# Designing a minibinder for AF_1993

The binder covers a surface of AF_1993, an uncharacterized protein from Archaeoglobus fulgidus, made up of β-strands, adjoining loops and a short, tyrosine-rich helix. All structures and binding effects described here are computed predictions rather than measurements.

Target sequence: NYYYEANYDKELVAYDEGVFNDRVHFTSELLGPGTYRIIAGGTGIVEDIEIIDRSGNVVAKHEDTTNLLYGSSNSFVVRVNYAPPNPGEEYEATIEIYRYVEK

Starting binder, 93 residues: SKVRITIKIEADSPEEAKKLLEEILKFALELARKLGIRVRYRIKIEDGTIEIEIFVEAEDPEVAREFAKKIEQLAREIADQMGVKVEITIEVE

Here is the predicted structure of the unmutated complex.
């Protein structure tokens, strides 16, 4: 992302990957306030990227992208939901979360 | 009270769009801190355009409305000074 990366360093704060054959999710640790890039990938279906507040409430659900640029003035958790492309089919699921920090 | 502020920035250059985005976000976060309210935002970046959606939730509806109005005023003022086109929508939920 050119606009945002020109003035900011990007710090990887979460990474995970795995091979699955059923529905799974990845849930981040509690992330502090800031601007984040959340990239969900692999060979399966990324159903959504959910934003969960400190109290456990889902406050946003993004079904329209697998590369989300999102921020908050408060702490939050990211949860990404995955599904196999076909029932029982093996697939890879990945998650990368970067925090943008001012240079 | 929940308010959504959508600002679509259409600029001649990526640098202009980014500058306006950064001014808006910096002001929004500082104002939110002063008012004791929580904000969340989503940024969408395409060639030549940036869209920011700012979501605010405040117990007092007047605080949420005033926040939105001040963000709109700032965005329009800076956009005018820069010669950058903006489209701003404020939705109360």
């Amino acid at each position: 992302n050119y606009y945002y990366e020109a003035n900011y360093d990007k710090e990887l704060v979460a990474y995970d990957e795995g091979v699955f054959n059923d529905r799974v999710h990845f849930t981040s640790e509690l992330l502090g306030p800031g601007t984040y890039r959340i990239i969900a990938g692999g060979t399966g279906i990324v159903e959504d990227i959910e934003i969960i507040d400190r109290s456990g409430n889902v406050v946003a659900k993004h079904e329209d992208t697998t590369n989300l640029l999102y921020g908050s003035s408060n702490s939050f958790v990211v949860r990404v939901n995955y599904a196999p492309p076909n029932p029982g089919e093996e697939y890879e699921a990945t998650i990368e979360i970067y925090r943008y920090v001012e240079k | 009270s929940k308010v959504r502020i959508t600002i679509k920035i259409e600029a001649d250059s990526p640098e202009e769009a980014k500058k306006l985005l950064e001014e808006i976000l910096k002001f929004a976060l500082e104002l939110a801190r002063k008012l004791g309210i929580r904000v969340r935002y989503r940024i969408k970046i395409e060639d030549g355009t940036i869209e920011i959606e700012i979501f605010v939730e405040a117990e007092d509806p007047e605080v949420a409305r005033e926040f939105a109005k001040k963000i709109e005023q700032l965005a329009r003022e800076i956009a005018d000074q820069m010669g950058v086109k903006v489209e701003i929508t404020i939705e109360v939920e």

At the outset, the binder's second strand pairs with the backbone of target L69, G71 and S73, while its first helix lies against target Y3, Y4, N7 and S73. Each step applies changes to the running best, which begins as the starting binder. Changes always refer to binder residues.

## Step 1: E15->M + R38->Q

Binder E15, in the first helix, grazes target Y3, and binder R38, in the second strand, rests against target N74. Is E15->M + R38->Q predicted to give a better, worse or equivalent binder?

Result: An equivalent one in the prediction, so the starting design stays. Binder M15 makes no lasting contact, while Q38 still meets target N74, suggesting that this contact does not require arginine. Nearby, binder E22 gains contact with target Y3 as binder P14 loses it.

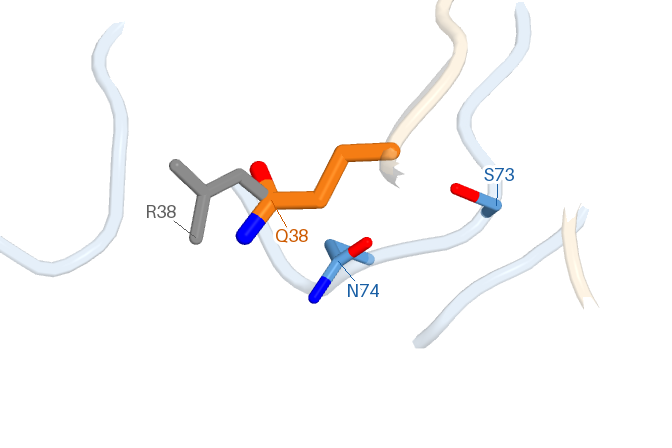
The R38->Q change, with the old side chain in gray, the new one in orange and target S73 and N74 in blue. Each close-up shows one of several predicted models, with close polar atoms joined by dashes; some don't hold up in repeat predictions, and the text doesn't count them.

## Step 2: I43->M + G48->V

Binder I43, in the second strand, packs against target L69 and shares a backbone hydrogen bond with it. Binder G48 sits in a loop with no stable target contact. Does I43->M + G48->V improve predicted binding?

Result: No, predicted binding is far worse, and both changes are dropped. The binder can no longer be placed reliably on the target. Losing a β-branched residue may weaken the pairing strand, or valine may strain a turn that needs glycine's flexibility; this step cannot separate the two.

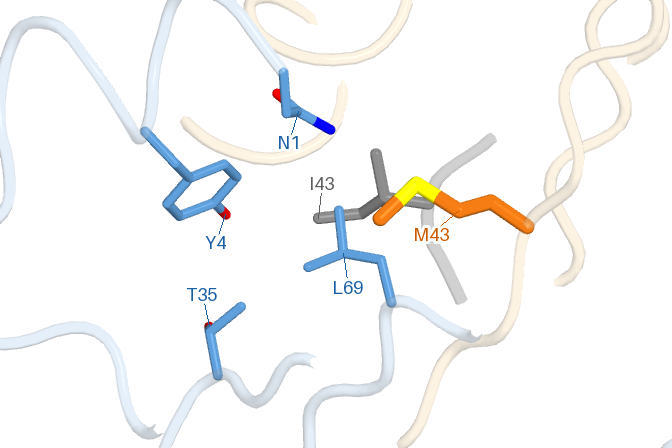
The I43->M change beside target N1, Y4, T35 and L69.

## Step 3: E22->R + R38->T

Binder E22, in the first helix, lightly brushes target N7 and Y8, while binder R38 lies against target N74. Is the E22->R + R38->T variant expected to bind worse?

Result: No, it is expected to bind better and becomes the running best. Binder R22 only skims target N7, Y8 and E102, and binder T38 only skims target S72, S73 and N74, so the contacts do not explain the gain. Threonine's preference for strands may help, but neither change is tested alone.

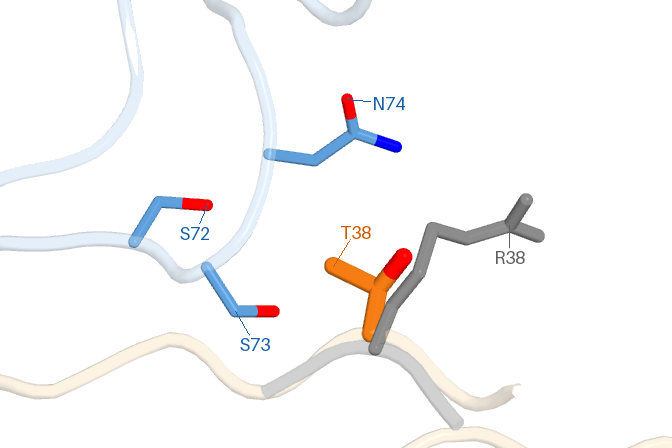
The R38->T change near target S72, S73 and N74.

## Step 4: R22->E + L29->M

Binder R22 has glancing contact with target N7, Y8 and E102. Farther along the first helix, L29 sits against target S73. Does R22->E + L29->M retain, exceed or fall short of the running best's predicted binding?

Result: It slightly exceeds it in the prediction, and both changes carry forward. The restored binder E22 now packs against target Y8 and hydrogen-bonds to it. Binder M29 reaches both target S72 and S73, and the backbone of binder V39 gains a hydrogen bond to target S72. Either change could supply the small benefit.

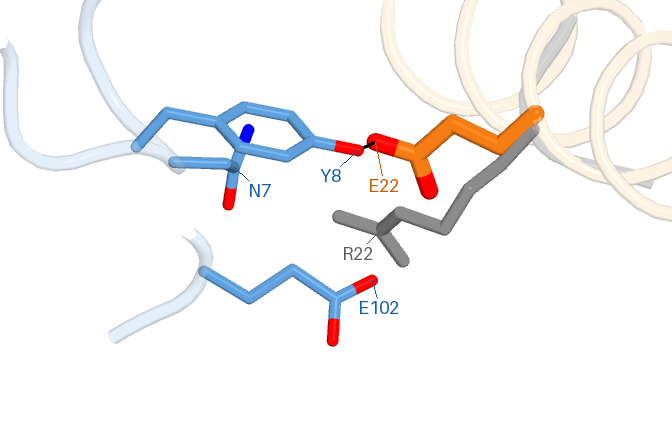
The R22->E change with target N7, Y8 and E102.

## Step 5: M29->L + D47->N + T49->K

Binder M29 covers target S72 and S73. Binder D47, in a loop, and T49, in the third strand, have no lasting target contact. Is M29->L + D47->N + T49->K predicted to be better, worse or equivalent?

Result: A far worse binder is predicted, and the running best stands. Binder L29 meets only target S73, and binder V39 loses its bond to target S72. Binder N47 and K49 remain off the interface. Such small contact differences hardly explain the drop; the shift toward positive charge may disturb the binder's own loop and strand.

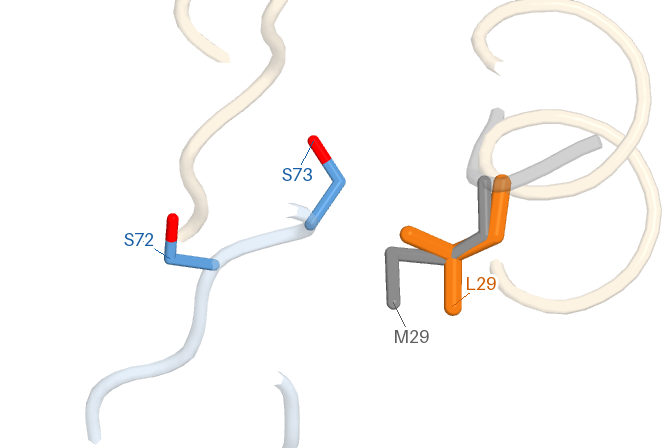
The M29->L change beside target S72 and S73.

## Step 6: M29->L + E57->Q

Binder M29 again starts against target S72 and S73, while binder E57, in the third strand, makes no stable contact. Does M29->L + E57->Q raise predicted binding?

Result: No, predicted binding stays about the same, and neither change is kept. Binder L29 touches target S73, binder Q57 stays clear, and binder V39 again loses its bond to target S72. Elsewhere, binder K44 gains a salt bridge to target D64, and binder I45 engages target N1 and Y3. Leucine at 29 thus seems unlikely to explain step 5 by itself.

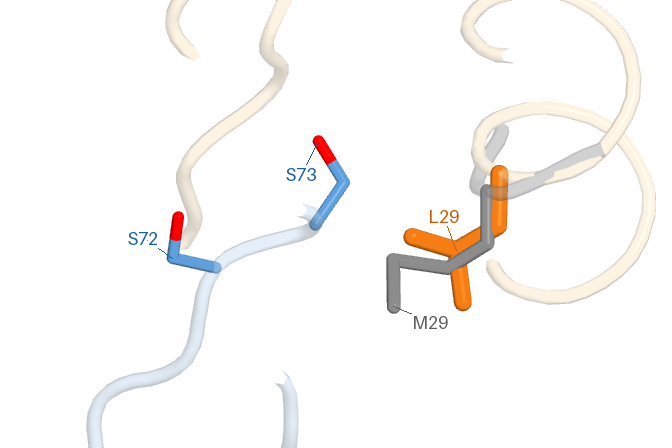
Target S72 and S73 next to the M29->L change.

## Step 7: L21->F + M29->L

In the binder's first helix, L21 leans on target Y4, and M29 on target S72 and S73. Is L21->F + M29->L expected to bind worse?

Result: No, it is expected to bind about equally, so the running best is unchanged. Binder F21 still meets target Y4, and binder L29 meets target S73. Binder R40 gains a hydrogen bond to target Y70, while binder V39 loses its bond to target S72. The ring at 21 finds no new partner, which may be why the pair offers no advantage.

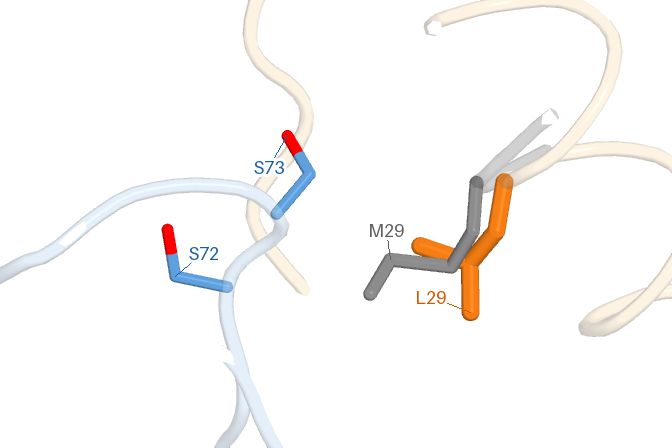
The M29->L change, shown with target S72 and S73.

## Step 8: M29->L + I37->Y

Binder M29 contacts target S72 and S73, and binder I37, in a loop, just reaches target S73. Does M29->L + I37->Y retain, exceed or fall short of the running best's predicted binding?

Result: Predicted binding is retained, and the changes are not adopted. Binder L29 and Y37 both merely graze target S73. Binder R40 gains hydrogen bonds to target Y70 and the target V59 backbone, and binder K44 pairs with target D64, while binder V39 loses its bond to target S72. Added polar contacts evidently need not bring a net gain.

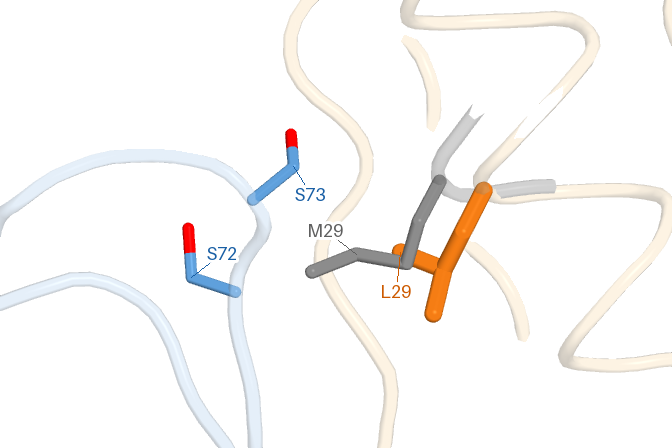
A close view of M29->L and target S72 and S73.

## Step 9: M29->Y

Binder M29 lies over target S72 and S73, where a target strand runs into a loop. Is M29->Y predicted to make a better, worse or equivalent binder?

Result: A better binder is predicted, and it becomes the running best. Binder Y29 packs against target S73 and hydrogen-bonds to the backbone of target G34 and S72. Its hydroxyl probably helps by reaching polar groups that leucine and methionine cannot engage in this way. The gain comes even though binder V39 loses its bond to target S72 and binder E22 approaches the similarly charged target E102.

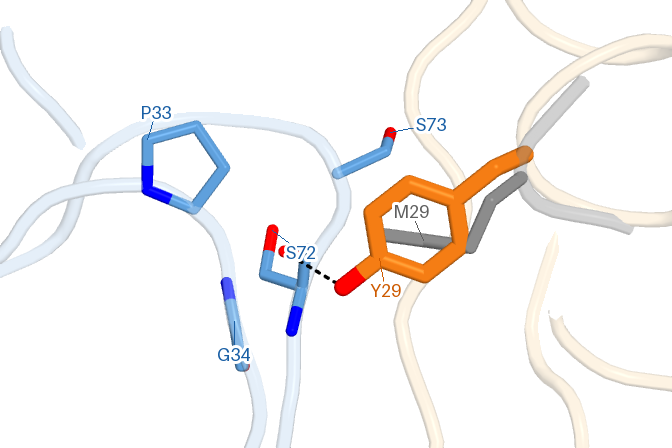
The M29->Y change among target P33, G34, S72 and S73.

## Step 10: K18->M + Y29->L

Binder K18, in the first helix, rests against target Y4, N7 and Y8. Binder Y29 bonds to target G34 and S72 and touches target S73. Does K18->M + Y29->L improve predicted binding?

Result: Yes, predicted binding goes up, and both changes carry forward. Binder M18 settles against target Y3 and Y4, while binder L29 keeps only the contact with target S73. Binder L21 leaves target Y4, and binder E22 is no longer close to target E102. Since tyrosine at 29 helps in step 9, the likelier source of this gain is uncharged methionine meeting the target's aromatic rings, though it is not isolated here.

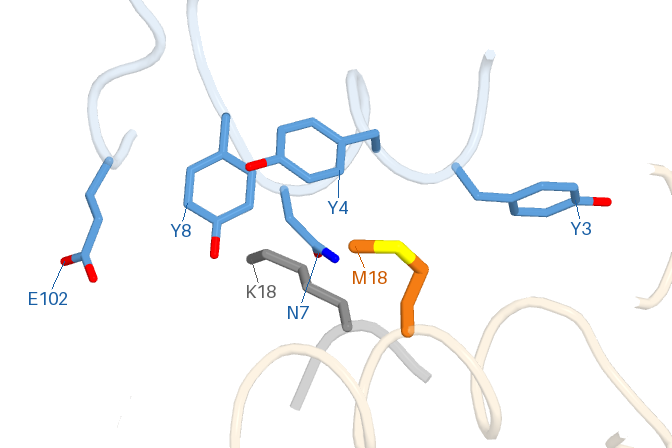
The K18->M change with target Y3, Y4, N7, Y8 and E102.

## Step 11: M18->K + V39->I

Binder M18 sits against target Y3 and Y4, and binder V39, in the second strand, bonds through its backbone to target S73. Is M18->K + V39->I expected to bind worse?

Result: Yes, weaker binding is expected, and both changes are discarded. Binder K18 contacts target N7 and Y8 instead. Binder I39 keeps the bonds to target S73 and adds one to target S72, but binder T38 loses its hydrogen bond to target N74, and binder I45 leaves target Y4. Poorer coverage of the target's Y3 and Y4 is a plausible cause, although the bulkier residue at 39 may contribute.

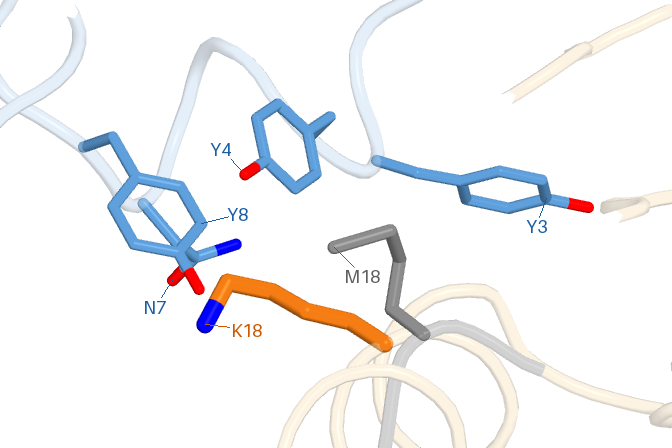
The M18->K change near target Y3, Y4, N7 and Y8.

## Step 12: M18->K + I45->Y

Binder M18 touches target Y3 and Y4, while binder I45, in the second strand, touches target N1 and Y4. Does M18->K + I45->Y retain, exceed or fall short of the running best's predicted binding?

Result: It falls short in the prediction and is set aside. Binder K18 contacts target Y3 and N7. Binder Y45 spreads across target N1, Y3, Y4 and L69 and hydrogen-bonds to the target Y4 backbone. Lysine at 18 is shared with step 11, which casts suspicion on its charge, but the tyrosine's own effect is unknown.

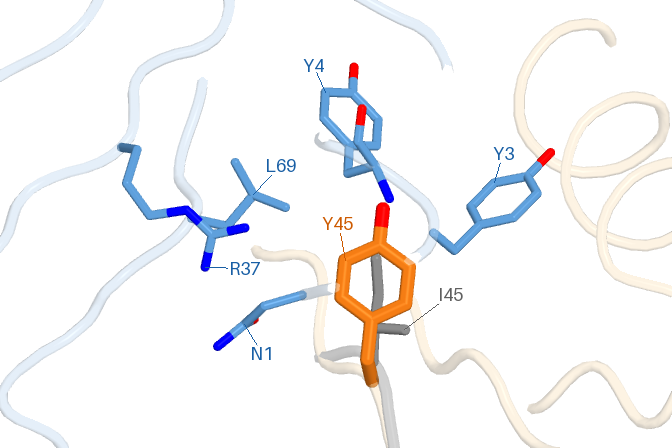
The I45->Y change among target N1, Y3, Y4, R37 and L69.

## Step 13: M18->R

Binder M18 presents a flexible, nonpolar side chain to target Y3 and Y4. Is M18->R predicted to be better, worse or equivalent?

Result: A slightly worse binder is predicted, so methionine stays. Binder R18 touches the same tyrosines, and binder L21 regains target Y4. However, binder E22 loses its hydrogen bond to target Y8, and binder I45 loses target N1 and Y4. Arginine's long chain probably preserves some packing while its charged tip unsettles the neighbors.

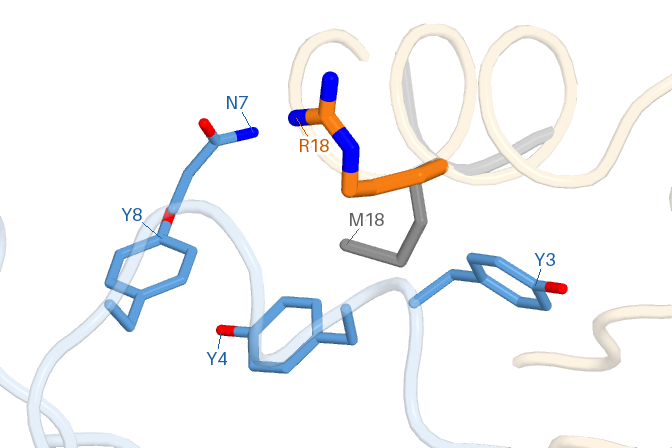
The M18->R change beside target Y3, Y4, N7 and Y8.

## Step 14: M18->F + I50->F + R65->E

Binder M18 meets target Y3 and Y4. Binder I50, in the third strand, and R65, in the second helix, have no consistent target contact. Does M18->F + I50->F + R65->E strengthen predicted binding?

Result: Yes, predicted binding rises slightly, and this becomes the running best. Binder F18 covers target Y3, Y4 and N7, binder F50 reaches target Y3, and binder E65 stays off the interface. Binder Y41 also gains a hydrogen bond to the target G34 backbone. Aromatic packing around target Y3 may account for the gain, though no single change can be credited.

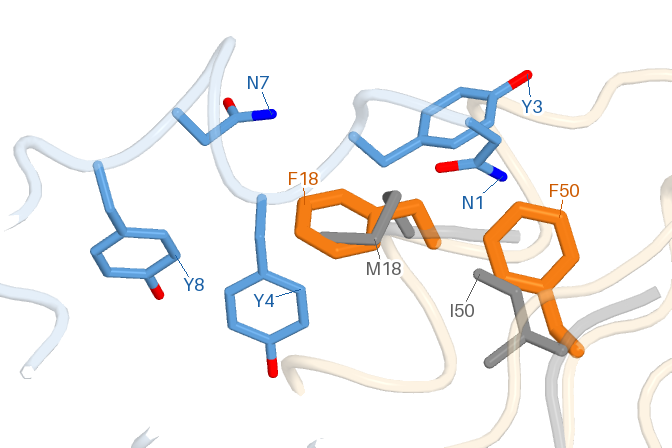
The M18->F + I50->F changes with target N1, Y3, Y4, N7 and Y8.

## Step 15: F18->L

Binder F18 lies against target Y3, Y4 and N7. Is the F18->L variant expected to bind worse?

Result: Yes, slightly weaker binding is expected, so phenylalanine is kept. Binder L18 has the same partners, and binder E15 gains target Y3. Binder T38 loses its packing against target N74, binder V39 and Y41 lose bonds to target S72 and G34 respectively, and binder E22 nears target E102. The smaller side chain probably fills this site less completely than a ring.

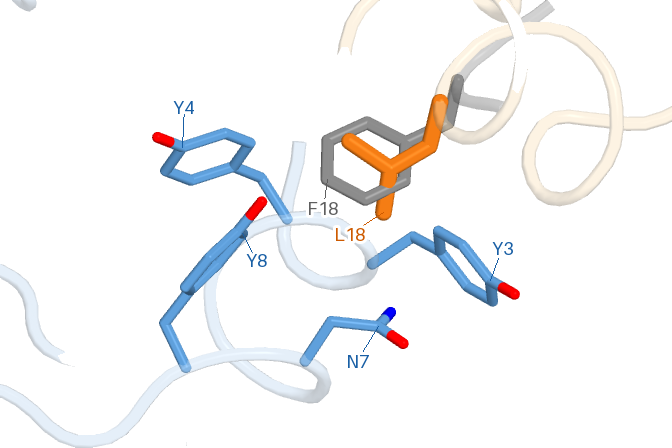
The F18->L change next to target Y3, Y4, N7 and Y8.

## The final design

The overall best is the design from step 14, predicted to bind far better than the start. Its net changes are K18->F + R38->T + I50->F + R65->E.

Final sequence: SKVRITIKIEADSPEEAFKLLEEILKFALELARKLGITVRYRIKIEDGTFEIEIFVEAEDPEVAEEFAKKIEQLAREIADQMGVKVEITIEVE

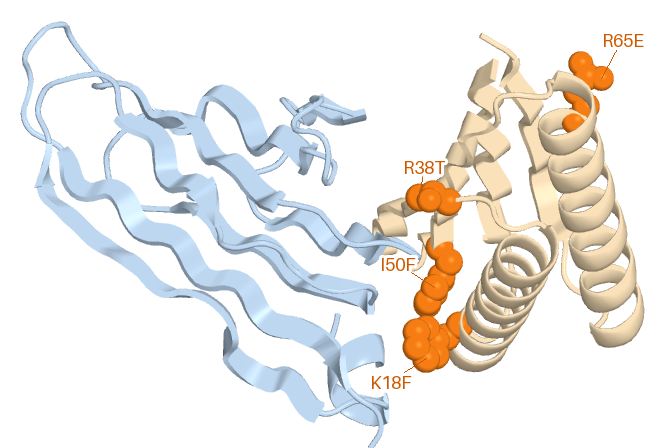
The whole final complex, with the target in pale blue, the binder in pale orange and side chains that differ from the start as orange spheres.

## What this target wants from a binder

The predictions favor a binder strand whose V39, Y41 and I43 pair with the backbone of target S73, G71 and L69. Along it, binder T38 and Y41 offer hydroxyls near target N74 and T35, binder R40 lies over target V59 and Y70, and binder R42 supplies a positive charge to target D64. Positions 40 to 42 are never varied, so their preferences are inferred from contacts alone.

Around target Y3 and Y4, the predictions favor large, uncharged side chains: phenylalanine or methionine at binder 18, accompanied in the best design by I45 and F50. Binder E22 provides a hydrogen bond to target Y8. Leucine suffices at binder 29; tyrosine outperforms methionine there but is untested alongside F18.

The predictions argue against positive charge at binder 18. They also urge caution around the binder's turn between its second and third strands, where I43->M + G48->V and the variant carrying D47->N + T49->K produce the largest predicted losses, even though positions 47 to 49 lie outside the interface.